# Nanobody variants against an iron-sulfur cluster biosynthesis family protein

The target is an iron-sulfur cluster biosynthesis family protein from Companilactobacillus.

Target sequence: MKLNIKPQAKEYLANKIPTKSNLLLTTTDGANNYANNSATCALVYSFQLIIINKPDSKFSIAVDNNAGYQIWMNPAEEYLFNDGLNLDFSHGSLVLSDNGGVMDSAVPVIDWRNLVK

Starting nanobody (both chains are numbered sequentially): QVQLVESGGGSVQAGGSLRLSCAASGVISGNYALGWFRQAPGKQREFVAAIKWFLGSTYYADSVKGRFTITRDNAKNTMYLQMDSLKPEDTAVYYCNAVLNTGVDGLESYWGQGTQVTVSS

Modelled complex:
């Protein structure tokens, strides 16, 4: 699986994320160990980019990217994604999309390096 | 709006088989996926299997790989889960899930009400 990180998103992430850190790409439901319990019952998926210190065996799918991050996802969520996965930055937020269209127009970057072991 | 109705749940002895059905109704267009999740008492909901409706690509949890088979019937808008070599740990409520992108509102998810599967030893 490949994620194309667009120039504006690459710049935004460079200000927030060390290039050697492990990142999770997951839904709010899929991030239960990293969620802060503010999720709502919605018909629309919410995605997160989570900074962690150590690899997590639950997130075993490597996501290749053009920005030098170590990005992982849960095999149980692989079916949510189509080809042509992009991360862009627009209107003050990260935007996740694939060939099926926009998946989430406001993807937060959440730092769990100091909150969860 | 999509509606999902599961059927085919029941009780069976270990080593037996069941076939679940998920009938989808409503407006379904574009790329979408249908899947099965299950939830046992006291456990979190877990992924079982999914199919990309247009492409036919299939996905399975490791715990069911080789025992469960997901298929589709385009004419009936129905997905099936053939469950063979059932084990007591397969006991759960099984939920049908639909995931589709409308191009405007992001990635939308729909869920059925669930069907009980009980596997006795």
């Amino acid at each position: 699986m490949k994620l194309n990180i667009k120039p504006q998103a690459k710049e935004y992430l460079a200000n927030k994320i060390p290039t050697k850190s492990n990142l999770l790409l997951t839904t709010t439901d899929g991030a239960n160990n990293y969620a802060n319990n503010s999720a709502t019952c919605a018909l629309v998926y919410s995605f997160q980019l989570i900074i962690i210190n150590k690899p997590d065996s639950k997130f075993s799918i490597a996501v290749d990217n053009n920005a030098g991050y170590q990005i992982w996802m849960n095999p149980a969520e692989e079916y949510l994604f189509n080809d042509g996965l992009n991360l862009d930055f627009s209107h003050g937020s990260l935007v996740l999309s694939d060939n099926g269209g926009v998946m989430d127009s406001a993807v937060p970057v959440i730092d769990w390096r100091n909150l969860v072991k | 709006q999509v509606q999902l109705v599961e059927s085919g749940g029941g009780s069976v002895q270990a080593g037996g088989s069941l076939r679940l059905s998920c009938a989808a109704s409503g407006v379904i267009s574009g790329n979408y996926a249908l899947g099965w999740f299950r939830q046992a008492p006291g456990k979190q909901r877990e992924f079982v299997a999914a199919i990309k409706w247009f492409l036919g690509s299939t996905y399975y949890a490791d715990s069911v790989k080789g025992r469960f088979t997901i298929t589709r019937d385009n004419a009936k808008n129905t997905m099936y889960l053939q469950m063979d070599s059932l084990k007591p740990e397969d006991t759960a409520v099984y939920y049908c899930n639909a995931v589709l992108n409308t191009g405007v509102d992001g990635l939308e998810s729909y869920w059925g009400q669930g069907t009980q599967v009980t596997v006795s030893s």

All structures and binding outcomes here come from computation, and none has been measured.

## CDR2 and CDR3 at the target's helix and strands

The binder edits Y59->W/L107->I rank worse than the starting design, the first incumbent. In CDR2, W59 keeps tyrosine's contacts with target E78 and Y79 and adds a hydrogen bond to E78. In CDR3, I107 still rests against target Y45, F47, L80 and M103 but loses the backbone hydrogen bond with M103. Binder K52 and N101 also shed contacts. Branching near the backbone may suit position 107 poorly, though neither edit is tested alone.

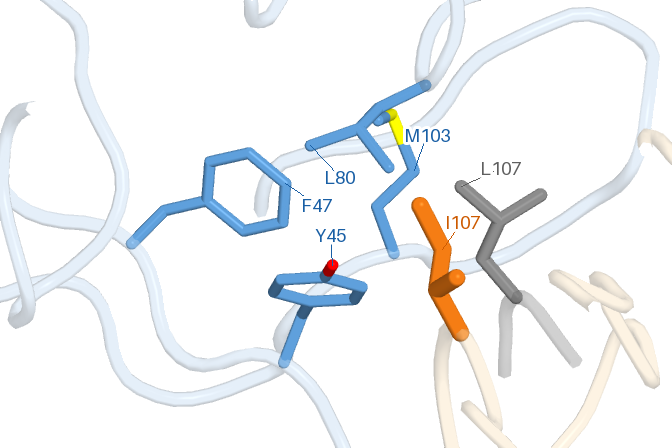
L107->I beside target Y45, F47, L80 and M103, with the old side chain gray, the new one orange and target residues blue. Only one of the repeated predictions is pictured each time, with dashes for its possible hydrogen bonds; only those that persist from model to model count as bonds in the text.

With K52->S/N101->V, predicted affinity falls sharply. Binder K52 hydrogen-bonds to target N82 and the backbone of Y79 and F81, while binder N101 bonds to the backbone of target G100, G101 and V102. The variant cannot be placed reliably, plausibly because serine lacks lysine's reach and valine's side chain cannot hydrogen-bond.

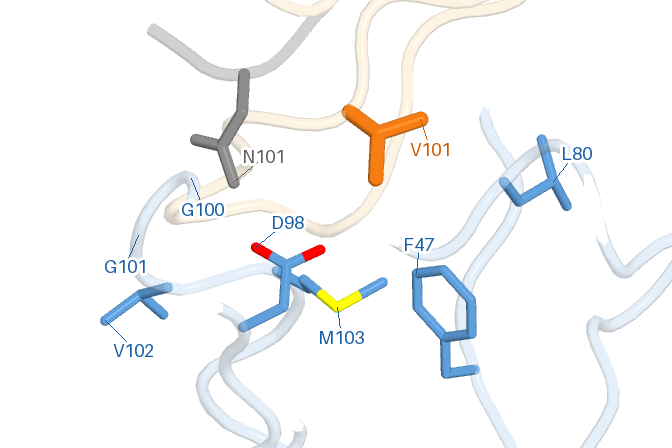
N101->V with target F47, L80, D98 and G100 to M103.

K52->I alone scores below the incumbent. The nanobody adopts a different pose, with I52 against target W112 and L115. Lysine's bonds around target Y79, F81 and N82, which isoleucine cannot make, therefore appear to help fix the original orientation.

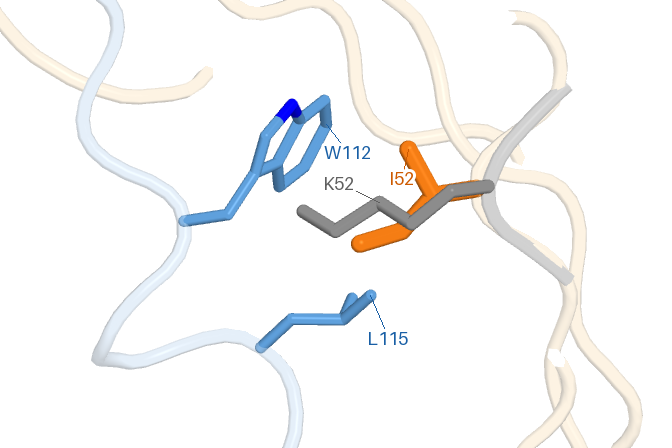
K52->I with target W112 and L115, the old binder laid onto the new pose.

## The target's A42 to Y45 loop and the Y79 patch

G106->I/E108->W is predicted to bind more weakly. Both original CDR3 residues only graze the target, whereas I106 leans on target V44 and W108 on A42 and V44. The added hydrophobic contact does not explain the decline, although a bulky replacement for glycine could strain the loop.

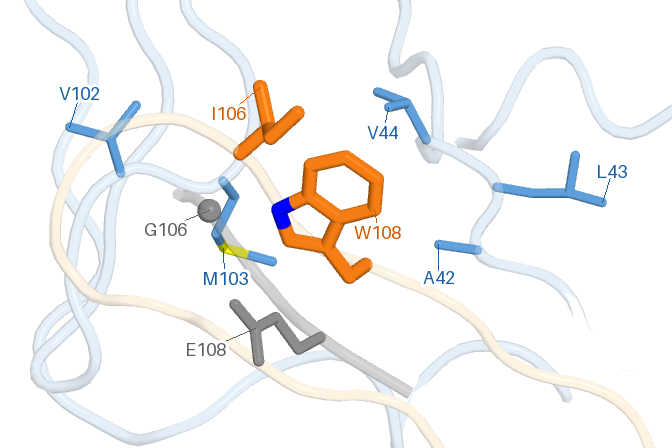
E108->W and G106->I with target A42, L43, V44, V102 and M103.

V99->G/E108->S ranks far worse. Binder V99 nestles against target Y45, Y79 and L80, while E108 is peripheral. No dependable complex emerges. Removing valine from a hydrophobic cluster is the likelier cause, but the pair leaves this unproven.

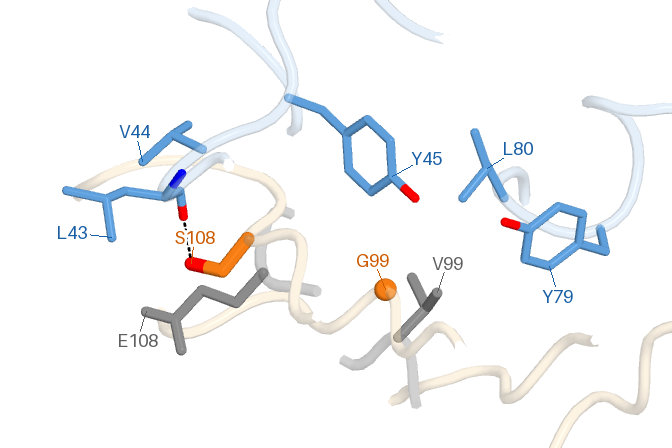
V99->G and E108->S with target L43, V44, Y45, Y79 and L80.

A50->D/Y59->P is predicted to be severely damaging. Both CDR2 positions originally touch target Y79, and Y59 also covers E78. The variant's placement is uncertain. Aspartate would put a charge against an aromatic ring, and proline both removes a broad contact surface and may distort the binder's backbone.

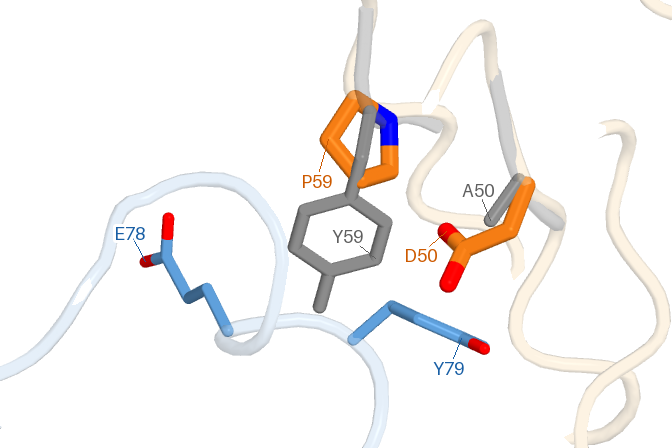
Y59->P and A50->D with target E78 and Y79, the variant laid onto the earlier design's pose.

Predicted affinity falls with V99->M. Methionine meets the same target residues as valine, Y45, Y79 and L80, but binder N101 loses its bond to the backbone of target V102. The longer side chain may nudge CDR3 out of position, suggesting that size matters here as well as hydrophobicity.

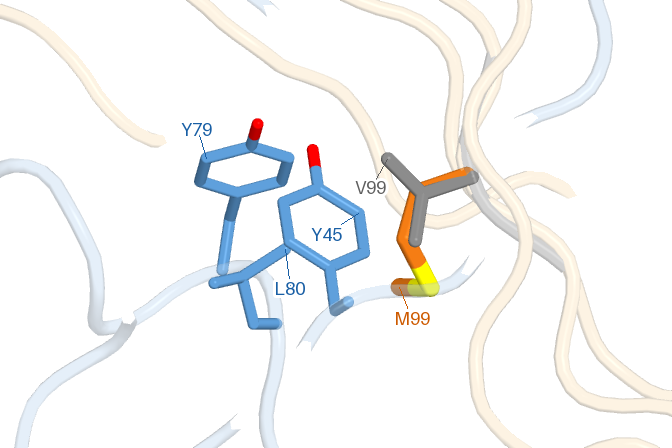
V99->M with target Y45, Y79 and L80, the old binder laid onto the new pose.

Y59->K/G106->T scores far below the incumbent. Lysine could in principle pair with target E78, but it gives up the ring that lies against E78 and Y79. Threonine adds bulk where glycine skims target V44, V102 and M103. With no trustworthy geometry for the variant, either change could be responsible.

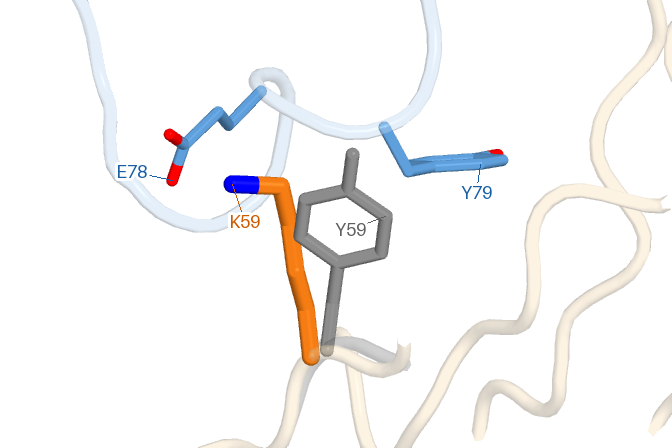
Y59->K with target E78 and Y79, the variant laid onto the earlier design's pose.

## Around the target's G100 to M103 segment and N82

N101->L/L107->W is predicted to bind much more weakly, and its binding mode is unresolved. Leucine cannot reproduce asparagine's side-chain bonds to the backbone of target G100 to V102. Tryptophan may also be too large for the space that binder L107 fills among target Y45, F47, L80 and M103.

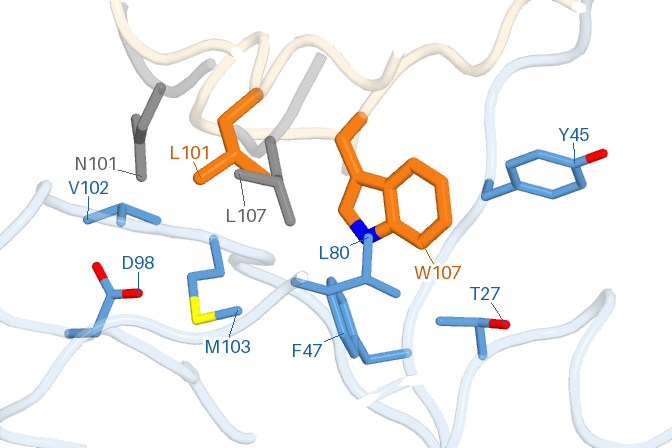
L107->W and N101->L with target T27, Y45, F47, L80, D98, V102 and M103.

K52->T/G106->F also ranks far worse, again without a credible docked arrangement. Threonine is probably too short to take over lysine's bonds to target Y79, F81 and N82. Phenylalanine may additionally crowd the CDR3 position next to target V102.

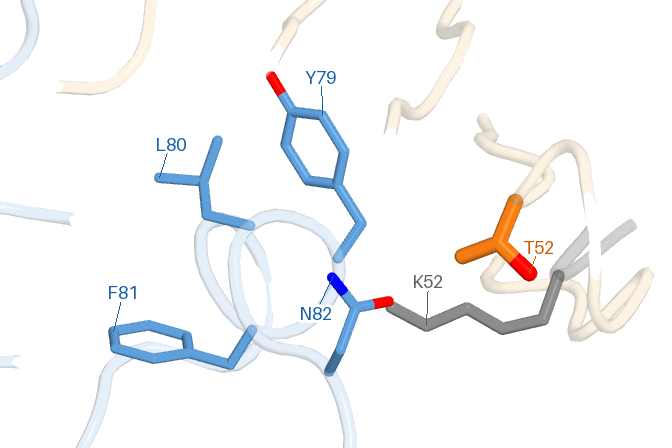
K52->T with target Y79, L80, F81 and N82.

N31->Q/G106->A scores above the starting design and becomes the incumbent. In CDR1, N31 only brushes target N82, whereas the longer glutamine hydrogen-bonds to it. A106 forms a backbone hydrogen bond with target V102, which glycine had scarcely contacted. Extra reach and a steadier CDR3 are both reasonable explanations, and the pair does not separate them.

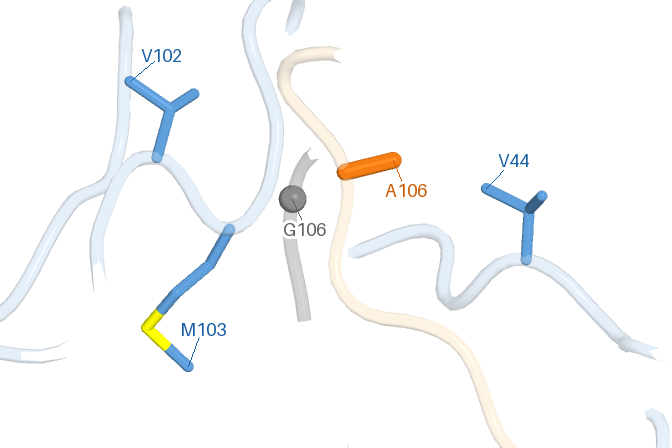
G106->A with target V44, V102 and M103.

## CDR3 positions 107 to 110

L107->N/E108->V brings a steep fall in predicted affinity. N107 hydrogen-bonds to the backbone of target Y45 but gives up leucine's contacts with F47, L80 and M103. V108 hardly reaches target A42, which E108 touches in this incumbent, and binder A106 loses its bond with target V102. A new polar bond seems poor compensation for the lost hydrophobic packing.

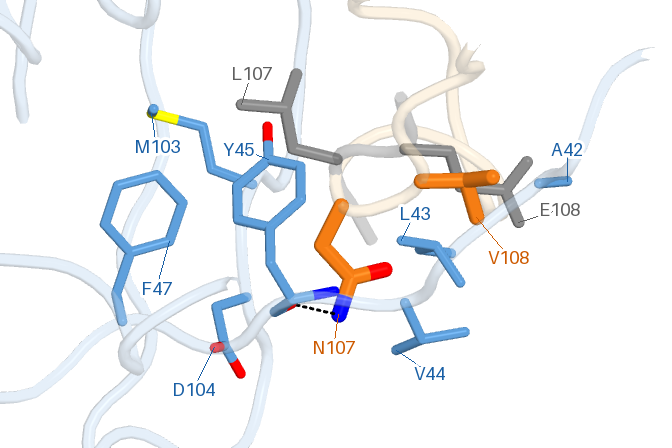
L107->N and E108->V with target A42 to Y45, F47, M103 and D104.

L107->D/Y110->F is predicted to be highly damaging and yields no well-defined complex. Binder Y110 lies against target C41 and A42, and phenylalanine removes only its hydroxyl. Aspartate is the more drastic change, since it would bury a charge in leucine's nonpolar site, so it is the stronger suspect.

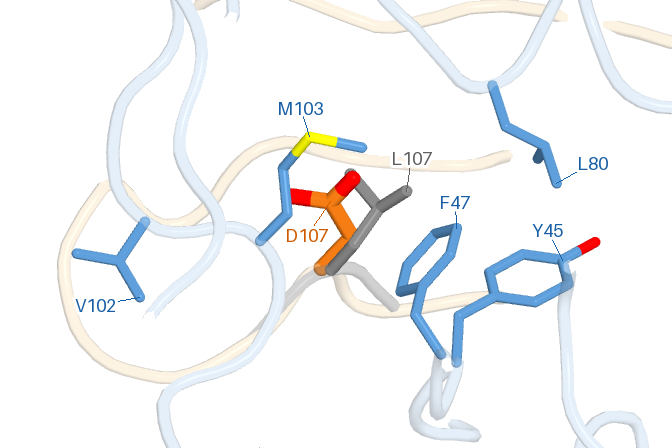
L107->D with target Y45, F47, L80, V102 and M103.

S109->L ranks worse. Leucine retains serine's backbone bond with target L43 and its contact with Y45, but the neighbors shift. Binder A106 loses its bond with target V102 and binder L107 leaves target L80, while binder D105 gains a backbone bond with target S105. The larger side chain apparently disturbs how the rest of the loop sits.

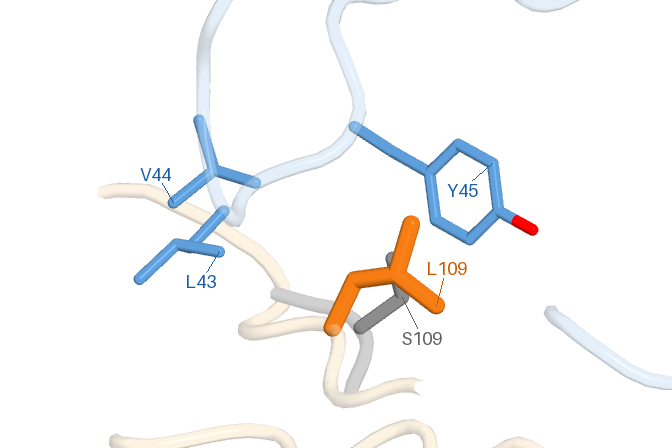
S109->L with target L43, V44 and Y45.

## Target D98, E78 and the edges of the CDR3 site

Predicted affinity rises with N101->H, which is carried forward. In the preceding incumbent, N101 bonds only to the backbone of target V102. Histidine keeps that bond, adds one to target D98 and lies against G100, G101 and M103. Binder S109 also gains a hydrogen bond to target Y45. This isolated edit suggests that a polar ring suits the site, offering the acidic D98 a donor and the glycines a flat face.

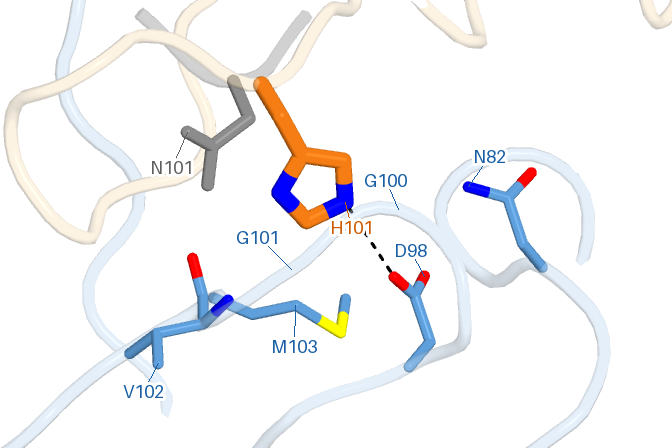
N101->H with target N82, D98 and G100 to M103.

Y59->D/Y110->R scores far below the new incumbent. D59 replaces tyrosine's contacts with a negative charge close to target E78, and R110 finds no stable partner where tyrosine met target A42. Binder K52 loses its bonds to target Y79 and N82, and S109 its bond to target Y45. Fresh contacts from binder Q31 and E108 do not compensate, and charge repulsion probably contributes to the drop.

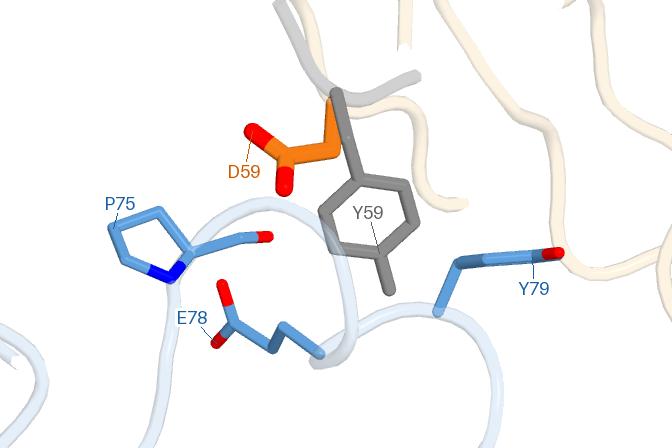
Y59->D with target P75, E78 and Y79.

A106->G/E108->F is predicted to be advantageous and becomes the incumbent. F108 settles against target A42 and V44, a nonpolar surface with which glutamate has little contact here. The restored glycine keeps the backbone bond with target V102, so that bond does not require alanine, while binder H101 loses its own bond to V102. The ring's packing is the likelier source of the gain, although it is not isolated.

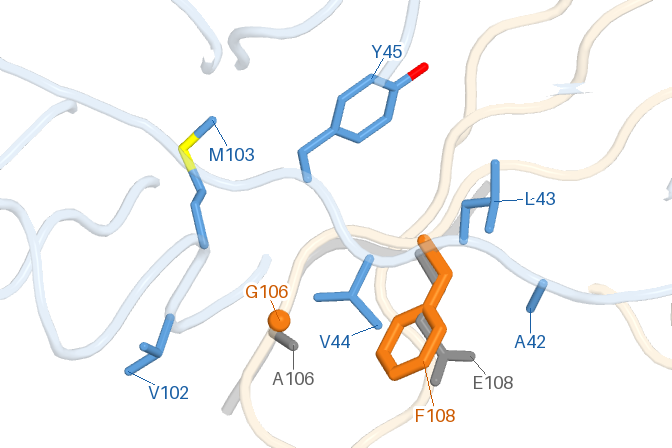
E108->F and A106->G with target A42 to Y45, V102 and M103.

H101->N/L107->H is predicted to bind far more weakly. N101 still bonds to target D98 but loses contact with G101 and M103. H107 gains a bond to the backbone of target L80, yet gives up leucine's packing against Y45, F47 and L80 and the backbone bond with M103. Binder D105 and S109 lose interactions too. Undoing a favorable edit and making position 107 polar probably both carry a cost.

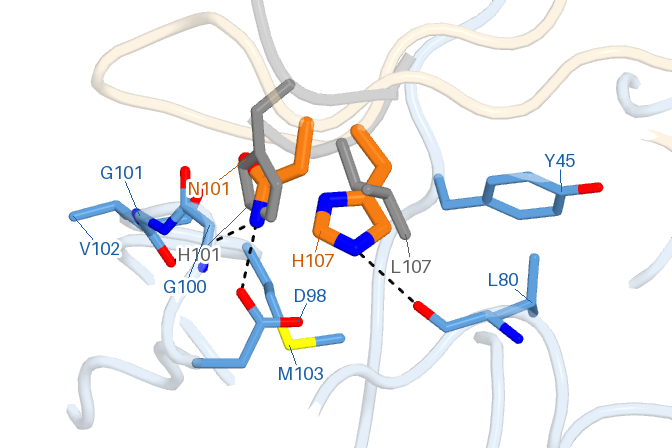
L107->H and H101->N with target Y45, L80, D98 and G100 to M103.

G106->S/F108->Y ranks worse, leaving the incumbent in place. S106 keeps the backbone bond with target V102, but Y108 touches only V44 and no longer A42. Binder H101 regains its bond to target V102, while binder D105 loses contact with that residue and S109 loses its bond to target Y45. Either added hydroxyl may unsettle this closely fitted loop.

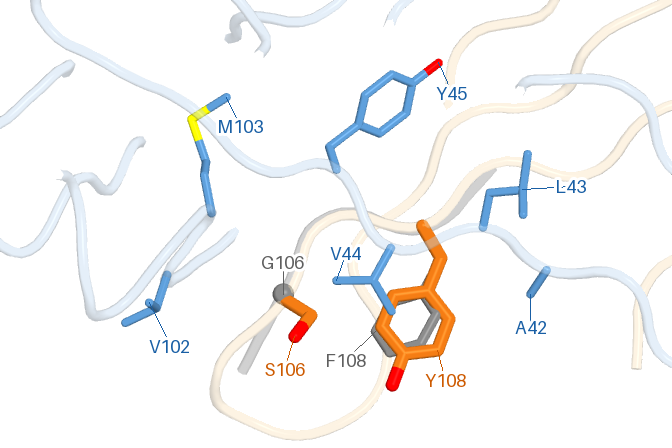
F108->Y and G106->S with target A42 to Y45, V102 and M103.

## The final interface

The best design carries N31->Q/N101->H/E108->F, with position 106 back to glycine. It ranks far better than the start, and its interface is predicted with confidence.

Final sequence: QVQLVESGGGSVQAGGSLRLSCAASGVISGQYALGWFRQAPGKQREFVAAIKWFLGSTYYADSVKGRFTITRDNAKNTMYLQMDSLKPEDTAVYYCNAVLHTGVDGLFSYWGQGTQVTVSS

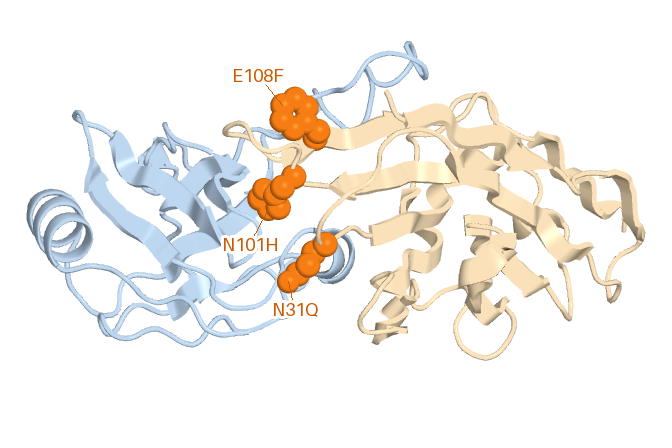
The whole final complex, with the target pale blue, the binder pale orange and side chains that differ from the start as orange spheres.

At the target's helix, the predictions favor enclosing Y79 with binder F37, F47, A50, Y59 and V99, while binder N97 hydrogen-bonds to it. Position 52 calls for lysine's long polar reach, position 59 appears to prefer tyrosine, and position 99 a compact hydrophobic residue. Binder Q31 adds contact with target N82, although its separate value is unknown.

Along CDR3, the predictions favor leucine at 107, filling the site among target Y45, F47, L80 and M103, with backbone bonds from binder positions 106, 107 and 109 holding the loop against the target. Histidine at 101 and a small serine at 109 are supported by single edits. Glycine or alanine at 106, phenylalanine at 108 and tyrosine at 110 rest on paired edits and are less certain.

The predictions argue against polar, charged or oversized residues at 107, purely aliphatic ones at 52 or 101, extra bulk at 99, 106 or 109, and a negative charge beside target E78. An added contact is a poor guide on its own, since several variants gain one while disturbing their neighbors and rank worse.